Designing a minibinder for a cotton RNase H type-1 domain

This site asks a binder to handle three kinds of chemistry at once: a strand edge with backbone groups available for hydrogen bonding, a stretch of aliphatic and aromatic side chains, and a helix carrying both positive and negative charges. The target is an RNase H type-1 domain-containing protein from Gossypium (cotton), possibly just one domain of it, and the binder has 81 residues. All the structures and binding changes here are computer predictions, not laboratory observations.

Target sequence: MVSDMNQSVPEIGWVKLNTDDVVSLSSYLATIGGVIRDEDGNWLCGYAMILERDEVFRTEARSMLEGLRLAWEKRYRQVELESDNALLVELILSSKLIDSPLMEIRAIHTLLQRNWKVRICHIRRDHNAVTDFIAK

Starting binder: MRLRAELRGNGLRIIVDGEGGDGAPRDIFSILREIERRQARHPEREESFRELAEALLAIARRARSARELIRRLRRYAERLA

Predicted complex (target, then binder):
């Protein structure tokens, strides 16, 4: 009993966050969403959001931002963010986030500086856990 | 399953957590997508995004379950046609 519940060193698992968005042909609205699952793939929580949209890229960044905010709010502190947007992932991993003209990118950078571990990974769209959730 | 809705800047965010898989958040996403599409068909409408977001928030605050929220949102979407 005592050895598997080490009270002085709590066990901290990783969660996976998958985000995506569906951008309307409309010039003013978008829908974004995402899911958070534990290491075993069990669903923990999800979000959906309707918002006034801007550029497609900013909307995609907003989806990532809101997903990370949810993970922090739920007190997950080891988070693997998986995105099928290679350009966004590359930008976020860049050392120049603080200089970005995009508010969403600067907010992501600020959030990533908090006391937690976040891995940001590009994945193929057919491996994105939200593919049927968002893309359809 | 717990449901929460809140305004965040230029959007309305709905969070679902608890057991039972991702069916409810998927359905909510689909309905928000439908509302988005229907609203976009009539750009001449005077309703601002703020008014839309507040109407949806009022609906979400009254819902006591994800199933009730889905039903109410679908009814709202039907009125936009």
């Amino acid at each position: 009993m005592v050895s598997d519940m080490n009270q002085s060193v709590p066990e901290i698992g990783w969660v996976k966050l998958n985000t995506d968005d569906v951008v309307s042909l409309s010039s003013y609205l978008a829908t974004i969403g995402g899911v958070i699952r534990d290491e075993d793939g069990n669903w923990l929580c999800g979000y959906a959001m309707i918002l006034e949209r801007d550029e497609v890229f900013r909307t995609e960044a907003r989806s990532m931002l809101e997903g990370l905010r949810l993970a922090w709010e739920k007190r997950y502190r080891q988070v693997e963010l998986e995105s099928d947007n290679a350009l966004l992932v590359e930008l976020i991993l860049s050392s120049k986030l603080i200089d970005s003209p995009l508010m969403e990118i600067r907010a992501i950078h600020t959030l990533l500086q908090r006391n937690w571990k976040v891995r940001i990974c590009h994945i193929r769209r057919d491996h994105n856990a939200v593919t049927d959730f968002i893309a359809k | 399953m717990r449901l929460r809705a809140e305004l965040r800047g230029n959007g309305l965010r709905i969070i679902v957590d608890g057991e039972g898989g991702d069916g409810a958040p998927r359905d909510i996403f689909s309905i928000l997508r439908e509302i988005e599409r229907r609203q976009a068909r009539h750009p001449e409408r005077e309703e601002s995004f703020r008014e839309l977001a507040e109407a949806l928030l009022a609906i979400a605050r009254r819902a006591r379950s994800a199933r009730e929220l889905i039903r109410r949102l679908r009814r709202y979407a039907e009125r936009l046609a």

In the starting model, the binder's second strand pairs with the target's strand edge, while its first helix lies across the neighboring hydrophobic surface. Each variant is built on the best design so far, which I call the reference, and compared with it.

1. R26K changes Arg26, in the binder's first helix, which rests against the target's Phe133. For this variant, we'd expect binding to be weaker than the reference's. Lysine still reaches Phe133, but its charge now sits near the target's Arg37. Repulsion is a plausible cause, and arginine's flat guanidinium may also suit an aromatic neighbor better.

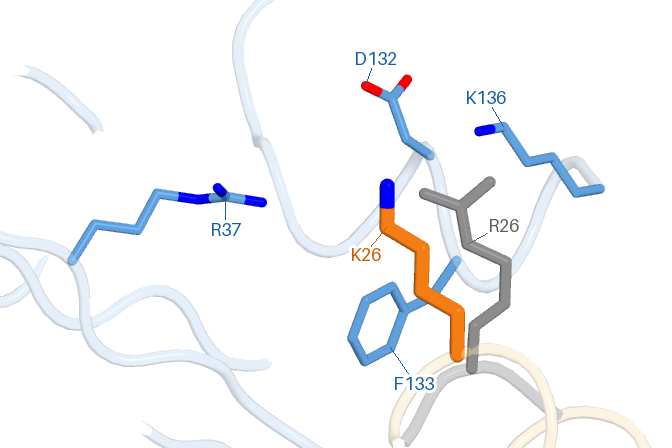
R26K near the target's Arg37 and Phe133, with the old side chain in gray, the new one in orange and target residues in blue. Throughout, dashed lines are the polar contacts of just the one model drawn; the discussion ignores those that don't recur across predictions.

2. F49W enlarges Phe49, in the binder's second helix, which lies against the target's Leu29, Ile50, Leu51 and Glu52. This substitution appears to impair binding in the model. Tryptophan keeps Leu29 and Glu52 but loses Ile50 and Leu51, and the binder's Glu36 comes away from the target's Ser24. The larger ring seems to fit this patch less closely, though the shift elsewhere may also contribute.

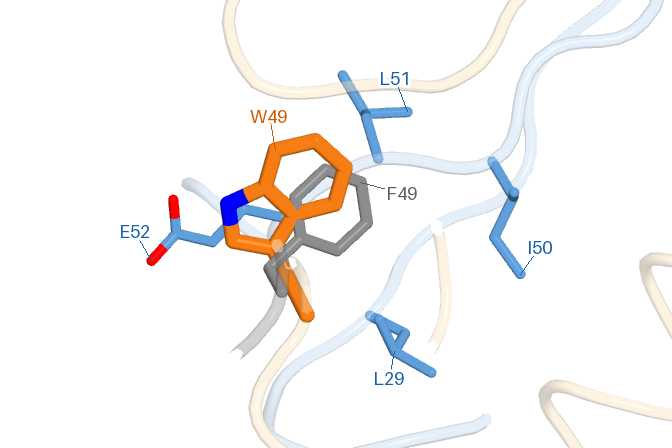
F49W with the target's Leu29, Ile50, Leu51 and Glu52.

3. L52M replaces Leu52, also in the binder's second helix, which only grazes the target's Leu29 and Ile50. Swapped into the reference, it makes no real difference to predicted binding. Methionine sits more firmly against both residues, but the binder's Glu36 loses its hold on the target's Ser24. One sizable hydrophobic side chain apparently serves about as well as another here.

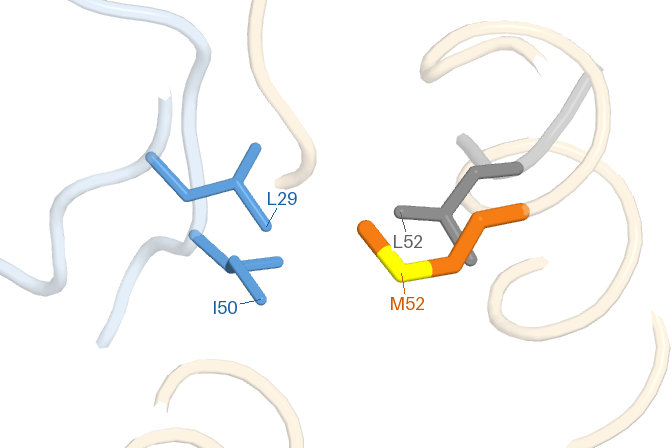
L52M beside the target's Leu29 and Ile50.

4. G11M adds a side chain at Gly11, in the binder's second strand, which makes only glancing contact with the target's Met49, Ile50 and Leu51. The computed outcome is a loss of binding. Methionine settles against the target's Met49, Leu51 and Glu66, while salt bridges from the binder's Arg8 to the target's Glu66 and from its Arg4 to the target's Glu73 disappear. The added bulk probably crowds the charged partners apart.

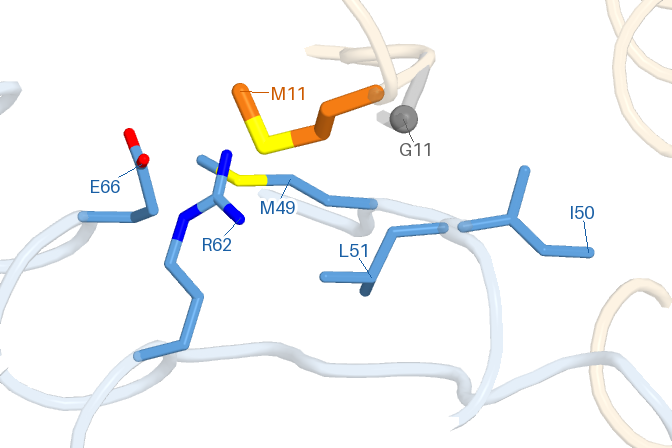
G11M among the target's Met49, Leu51, Arg62 and Glu66.

5. F29D puts an acid at Phe29, in the binder's first helix, whose ring contacts the target's Val22, Thr31, Ile32, Ala48, Phe133 and Ile134. We'd expect this variant to bind far more weakly than the reference. Aspartate keeps none of that packing and lands near the target's Asp20, and the binder's Arg26 and Arg33 lose contacts too. Emptying a largely nonpolar pocket and bringing like charges together probably both hurt.

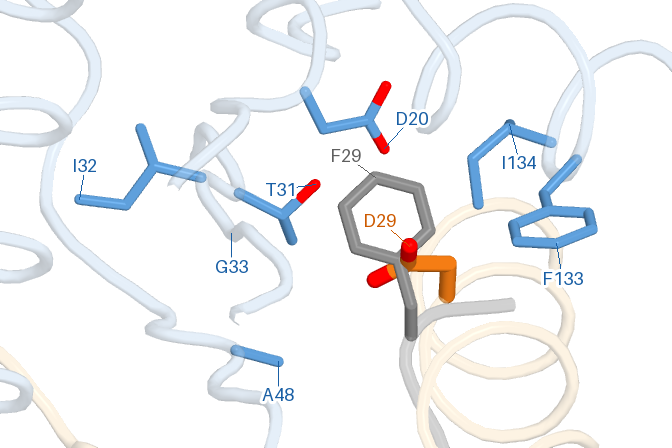
F29D with the target's Asp20, Thr31, Ile32, Ala48, Phe133 and Ile134.

6. L12F alters Leu12, in the binder's second strand, which hydrogen-bonds to the target's Ile50, backbone to backbone. As modeled, the mutation leaves binding essentially unaffected. Phenylalanine keeps that bond and adds no packing of its own against the target. This position seems to contribute through its main chain.

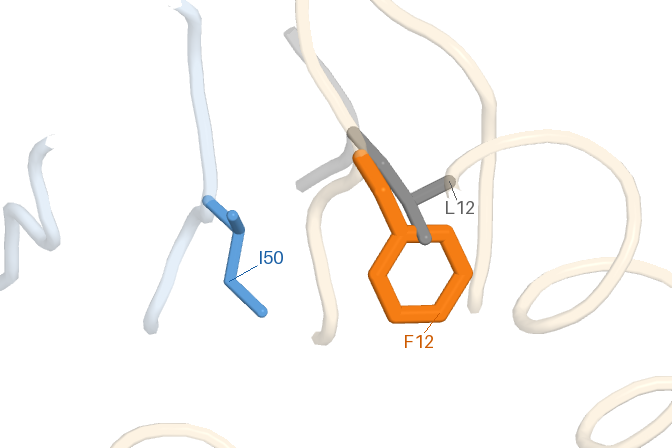
L12F next to the target's Ile50.

7. E47L replaces Glu47, a binder loop residue with no consistent target contact. Placed in the reference, it is predicted to boost binding. The backbone of Leu47 hydrogen-bonds to the target's Tyr28, and the binder's Pro25, Arg33 and Leu52 settle against the target's Gly46, Thr31 and Leu29, respectively, although a few other contacts lapse. Since the new bond doesn't use the side chain, the explanation is uncertain, but leucine may shift how the loop sits. E47L is carried forward into the reference.

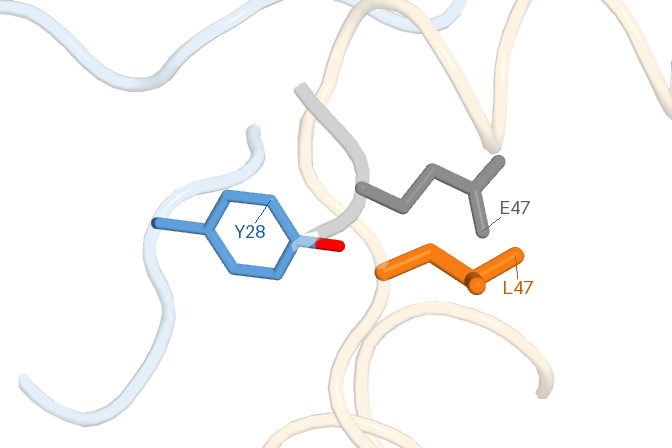
E47L near the target's Tyr28.

8. R33W changes Arg33, in the binder's first helix, which lies on the target's Val22 and Thr31. The predicted result is weaker binding. Tryptophan keeps Val22 but trades Thr31 for Ser24, and the binder's Leu32 loses contact with the target's Met49 and Ile50. The bulky indole may be nudging the helix out of position.

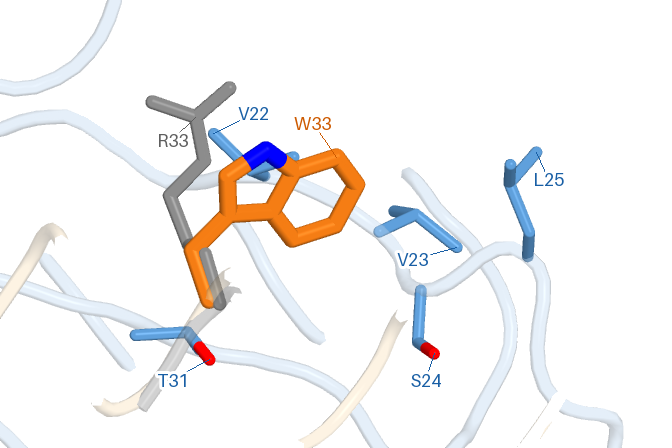
R33W with the target's Val22, Ser24 and Thr31.

9. L56N makes a polar residue of Leu56, in the binder's second helix, which just brushes the target's Ile50. For this variant, expected binding falls far below the reference's. Asparagine brushes Ile50 just as lightly, so direct contact doesn't explain the drop. Farther off, the backbone bond between the binder's Asn10 and the target's Glu52 is lost, along with some packing by the first helix. I suspect leucine supports the binder's own core.

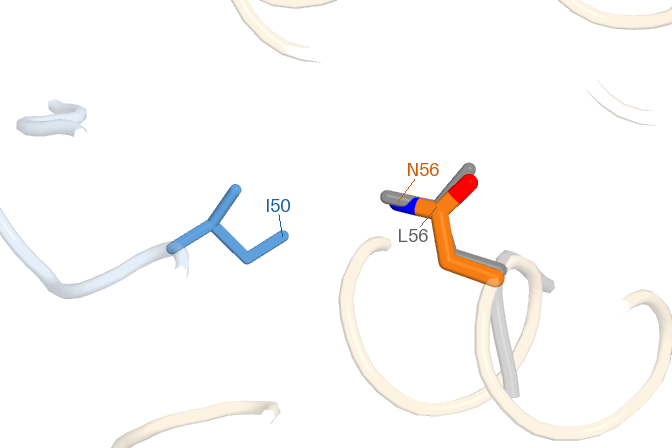
L56N near the target's Ile50.

10. L52A trims the binder's Leu52, which in the current reference rests on the target's Leu29. The model has this mutation impairing binding severely. Alanine loses Leu29 and scarcely reaches the target's Tyr28, and the backbone bond from the binder's Asn10 to the target's Glu52 goes again. Since methionine is tolerated, the position probably needs hydrophobic bulk, either to cover Leu29 or to brace the binder's helices.

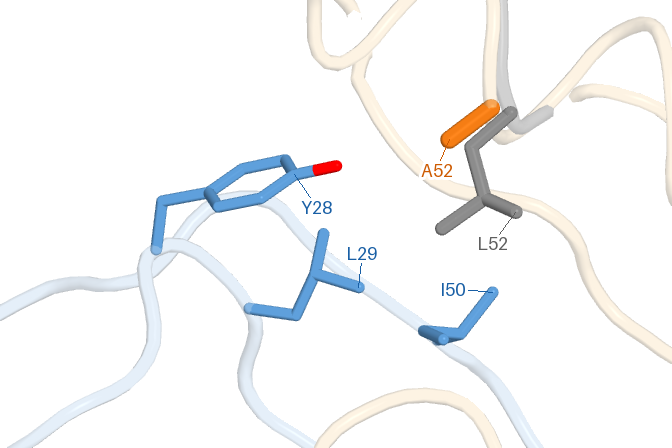
L52A with the target's Tyr28, Leu29 and Ile50.

11. P25F replaces Pro25, early in the binder's first helix, which contacts the target's Trp43 and Gly46. Introduced into the reference, it strengthens predicted binding. Phenylalanine keeps both contacts and extends to the target's Val35, Tyr47, Ala48 and Phe133, although the binder's Phe29 lets go of the target's Val22. The ring likely fills an aromatic-lined hollow that proline leaves partly empty. The reference now carries E47L/P25F.

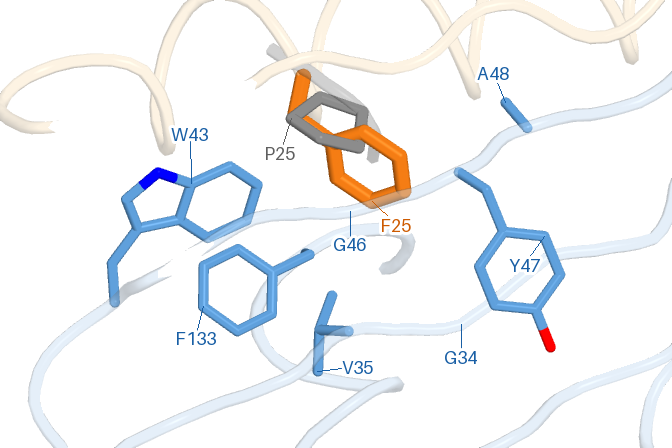
P25F among the target's Val35, Trp43, Gly46, Tyr47, Ala48 and Phe133.

12. F49W is tried on this updated reference, where the binder's Phe49 still contacts the target's Leu29, Ile50, Leu51 and Glu52. The computed outcome is no real change in binding. Tryptophan gives up the three aliphatic partners, but lies against Glu52 and now hydrogen-bonds to it. That bond, absent in variant 2, may offset the lost packing, so the cost of this mutation seems to depend on its background.

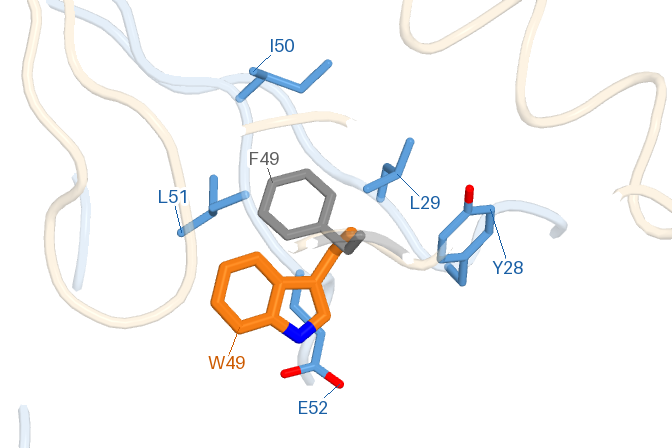
F49W with the target's Leu29, Ile50, Leu51 and Glu52.

13. R33L removes the charge from the binder's Arg33, which sits on the target's Val22 and Thr31. We'd expect binding on par with the reference's. Leucine keeps Thr31 and exchanges Val22 for the target's Ile134. Arginine makes no salt bridge to the target here, so it probably acts as a packing group that leucine can replace.

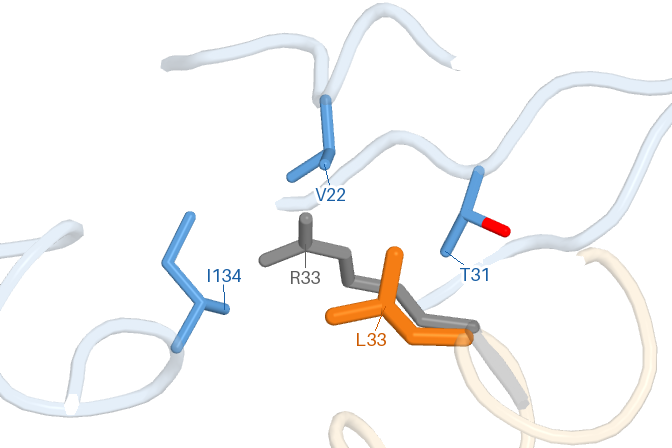
R33L beside the target's Val22, Thr31 and Ile134.

14. I15V shortens Ile15, in the binder's second strand, which touches the target's Leu70. Modeled binding appears largely unaffected. Valine still reaches Leu70, and both residues are beta-branched and comfortable in a strand, so the extra carbon seems dispensable.

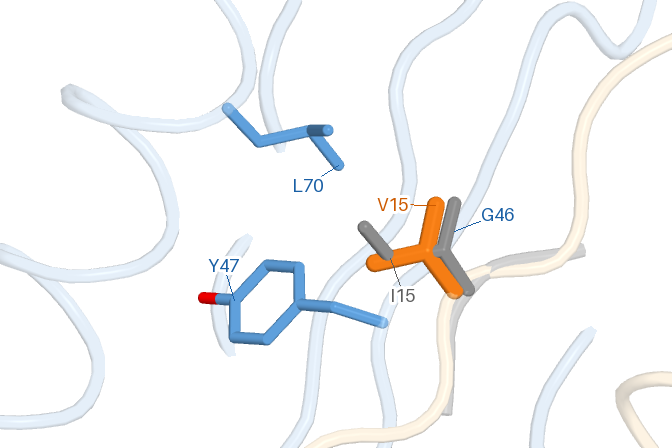
I15V with the target's Gly46, Tyr47 and Leu70.

15. L12V substitutes the binder's Leu12, whose backbone pairs with the target's Ile50. Swapped into the reference, it hardly alters predicted binding. Valine preserves the hydrogen bond, as phenylalanine does in variant 6, which again suggests that the main chain matters more than side-chain size.

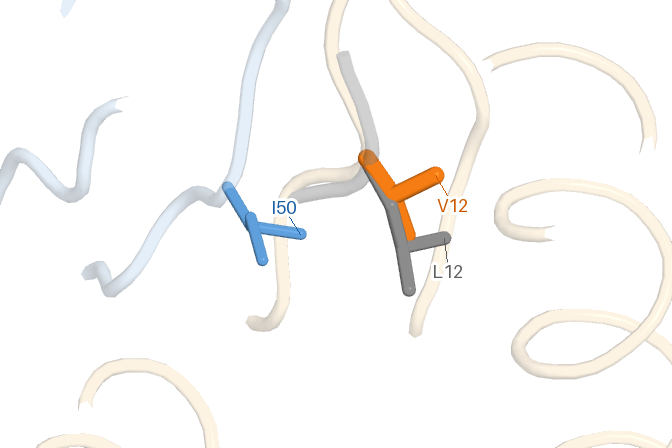
L12V next to the target's Ile50.

16. R33H puts a small ring in place of the binder's Arg33, which contacts the target's Val22 and Thr31. The predicted outcome is about the same binding as the reference's. Histidine retains both contacts. Arginine, leucine and histidine all keep Thr31 while tryptophan loses it, so fit probably counts for more than charge, though tryptophan is tested only on an earlier reference.

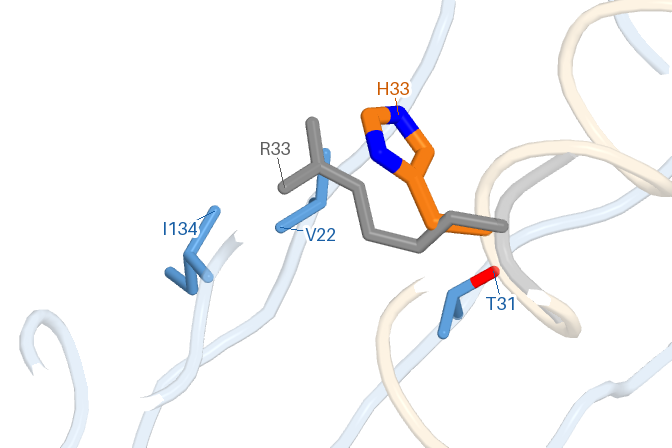
R33H beside the target's Val22, Thr31 and Ile134.

The best design overall is E47L/P25F. It has a confidently modeled interface and is predicted to bind far better than the starting binder.

Final binder: MRLRAELRGNGLRIIVDGEGGDGAFRDIFSILREIERRQARHPERELSFRELAEALLAIARRARSARELIRRLRRYAERLA

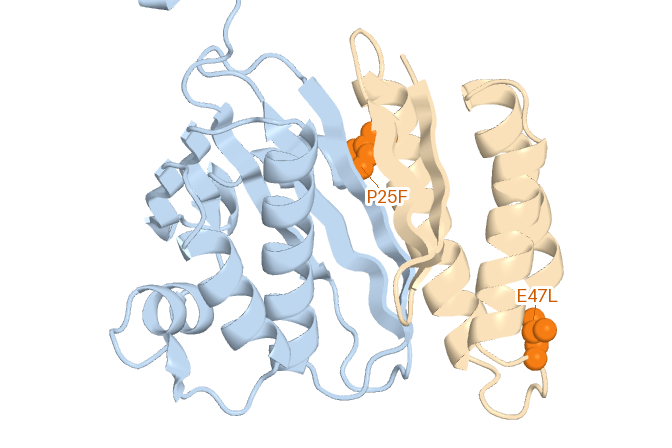
The whole final complex, with the target in pale blue, the binder in pale orange and the side chains changed from the start as orange spheres.

So what does this target want? The predictions favor a binder strand that pairs with its exposed edge, with binder positions 10, 12, 14 and 16 bonding to the backbone of the target's Glu52, Ile50, Ala48 and Gly46. Alongside, the final model has salt bridges from the binder's Arg8 to the target's Glu66, from Arg13 to the target's Glu66 and Glu73, and from Asp17 to the target's Lys74. Glycine at binder position 11 seems to leave room for that network, while positions 12 and 15 accept the hydrophobic alternatives tried.

On the binder's helices, the predictions favor phenylalanine at 25 and 29 to fill the surface running from the target's Trp43 past Ala48 to Ile134. They also favor arginine over lysine at 26, leucine or methionine at 52, leucine at 56, and leucine over glutamate in the loop at 47. Phenylalanine is the safer choice at 49, and 33 accepts arginine, leucine or histidine. The changes they disfavor most are an acid at 29, a polar residue at 56 and a small one at 52, followed by extra bulk at 11 or 33.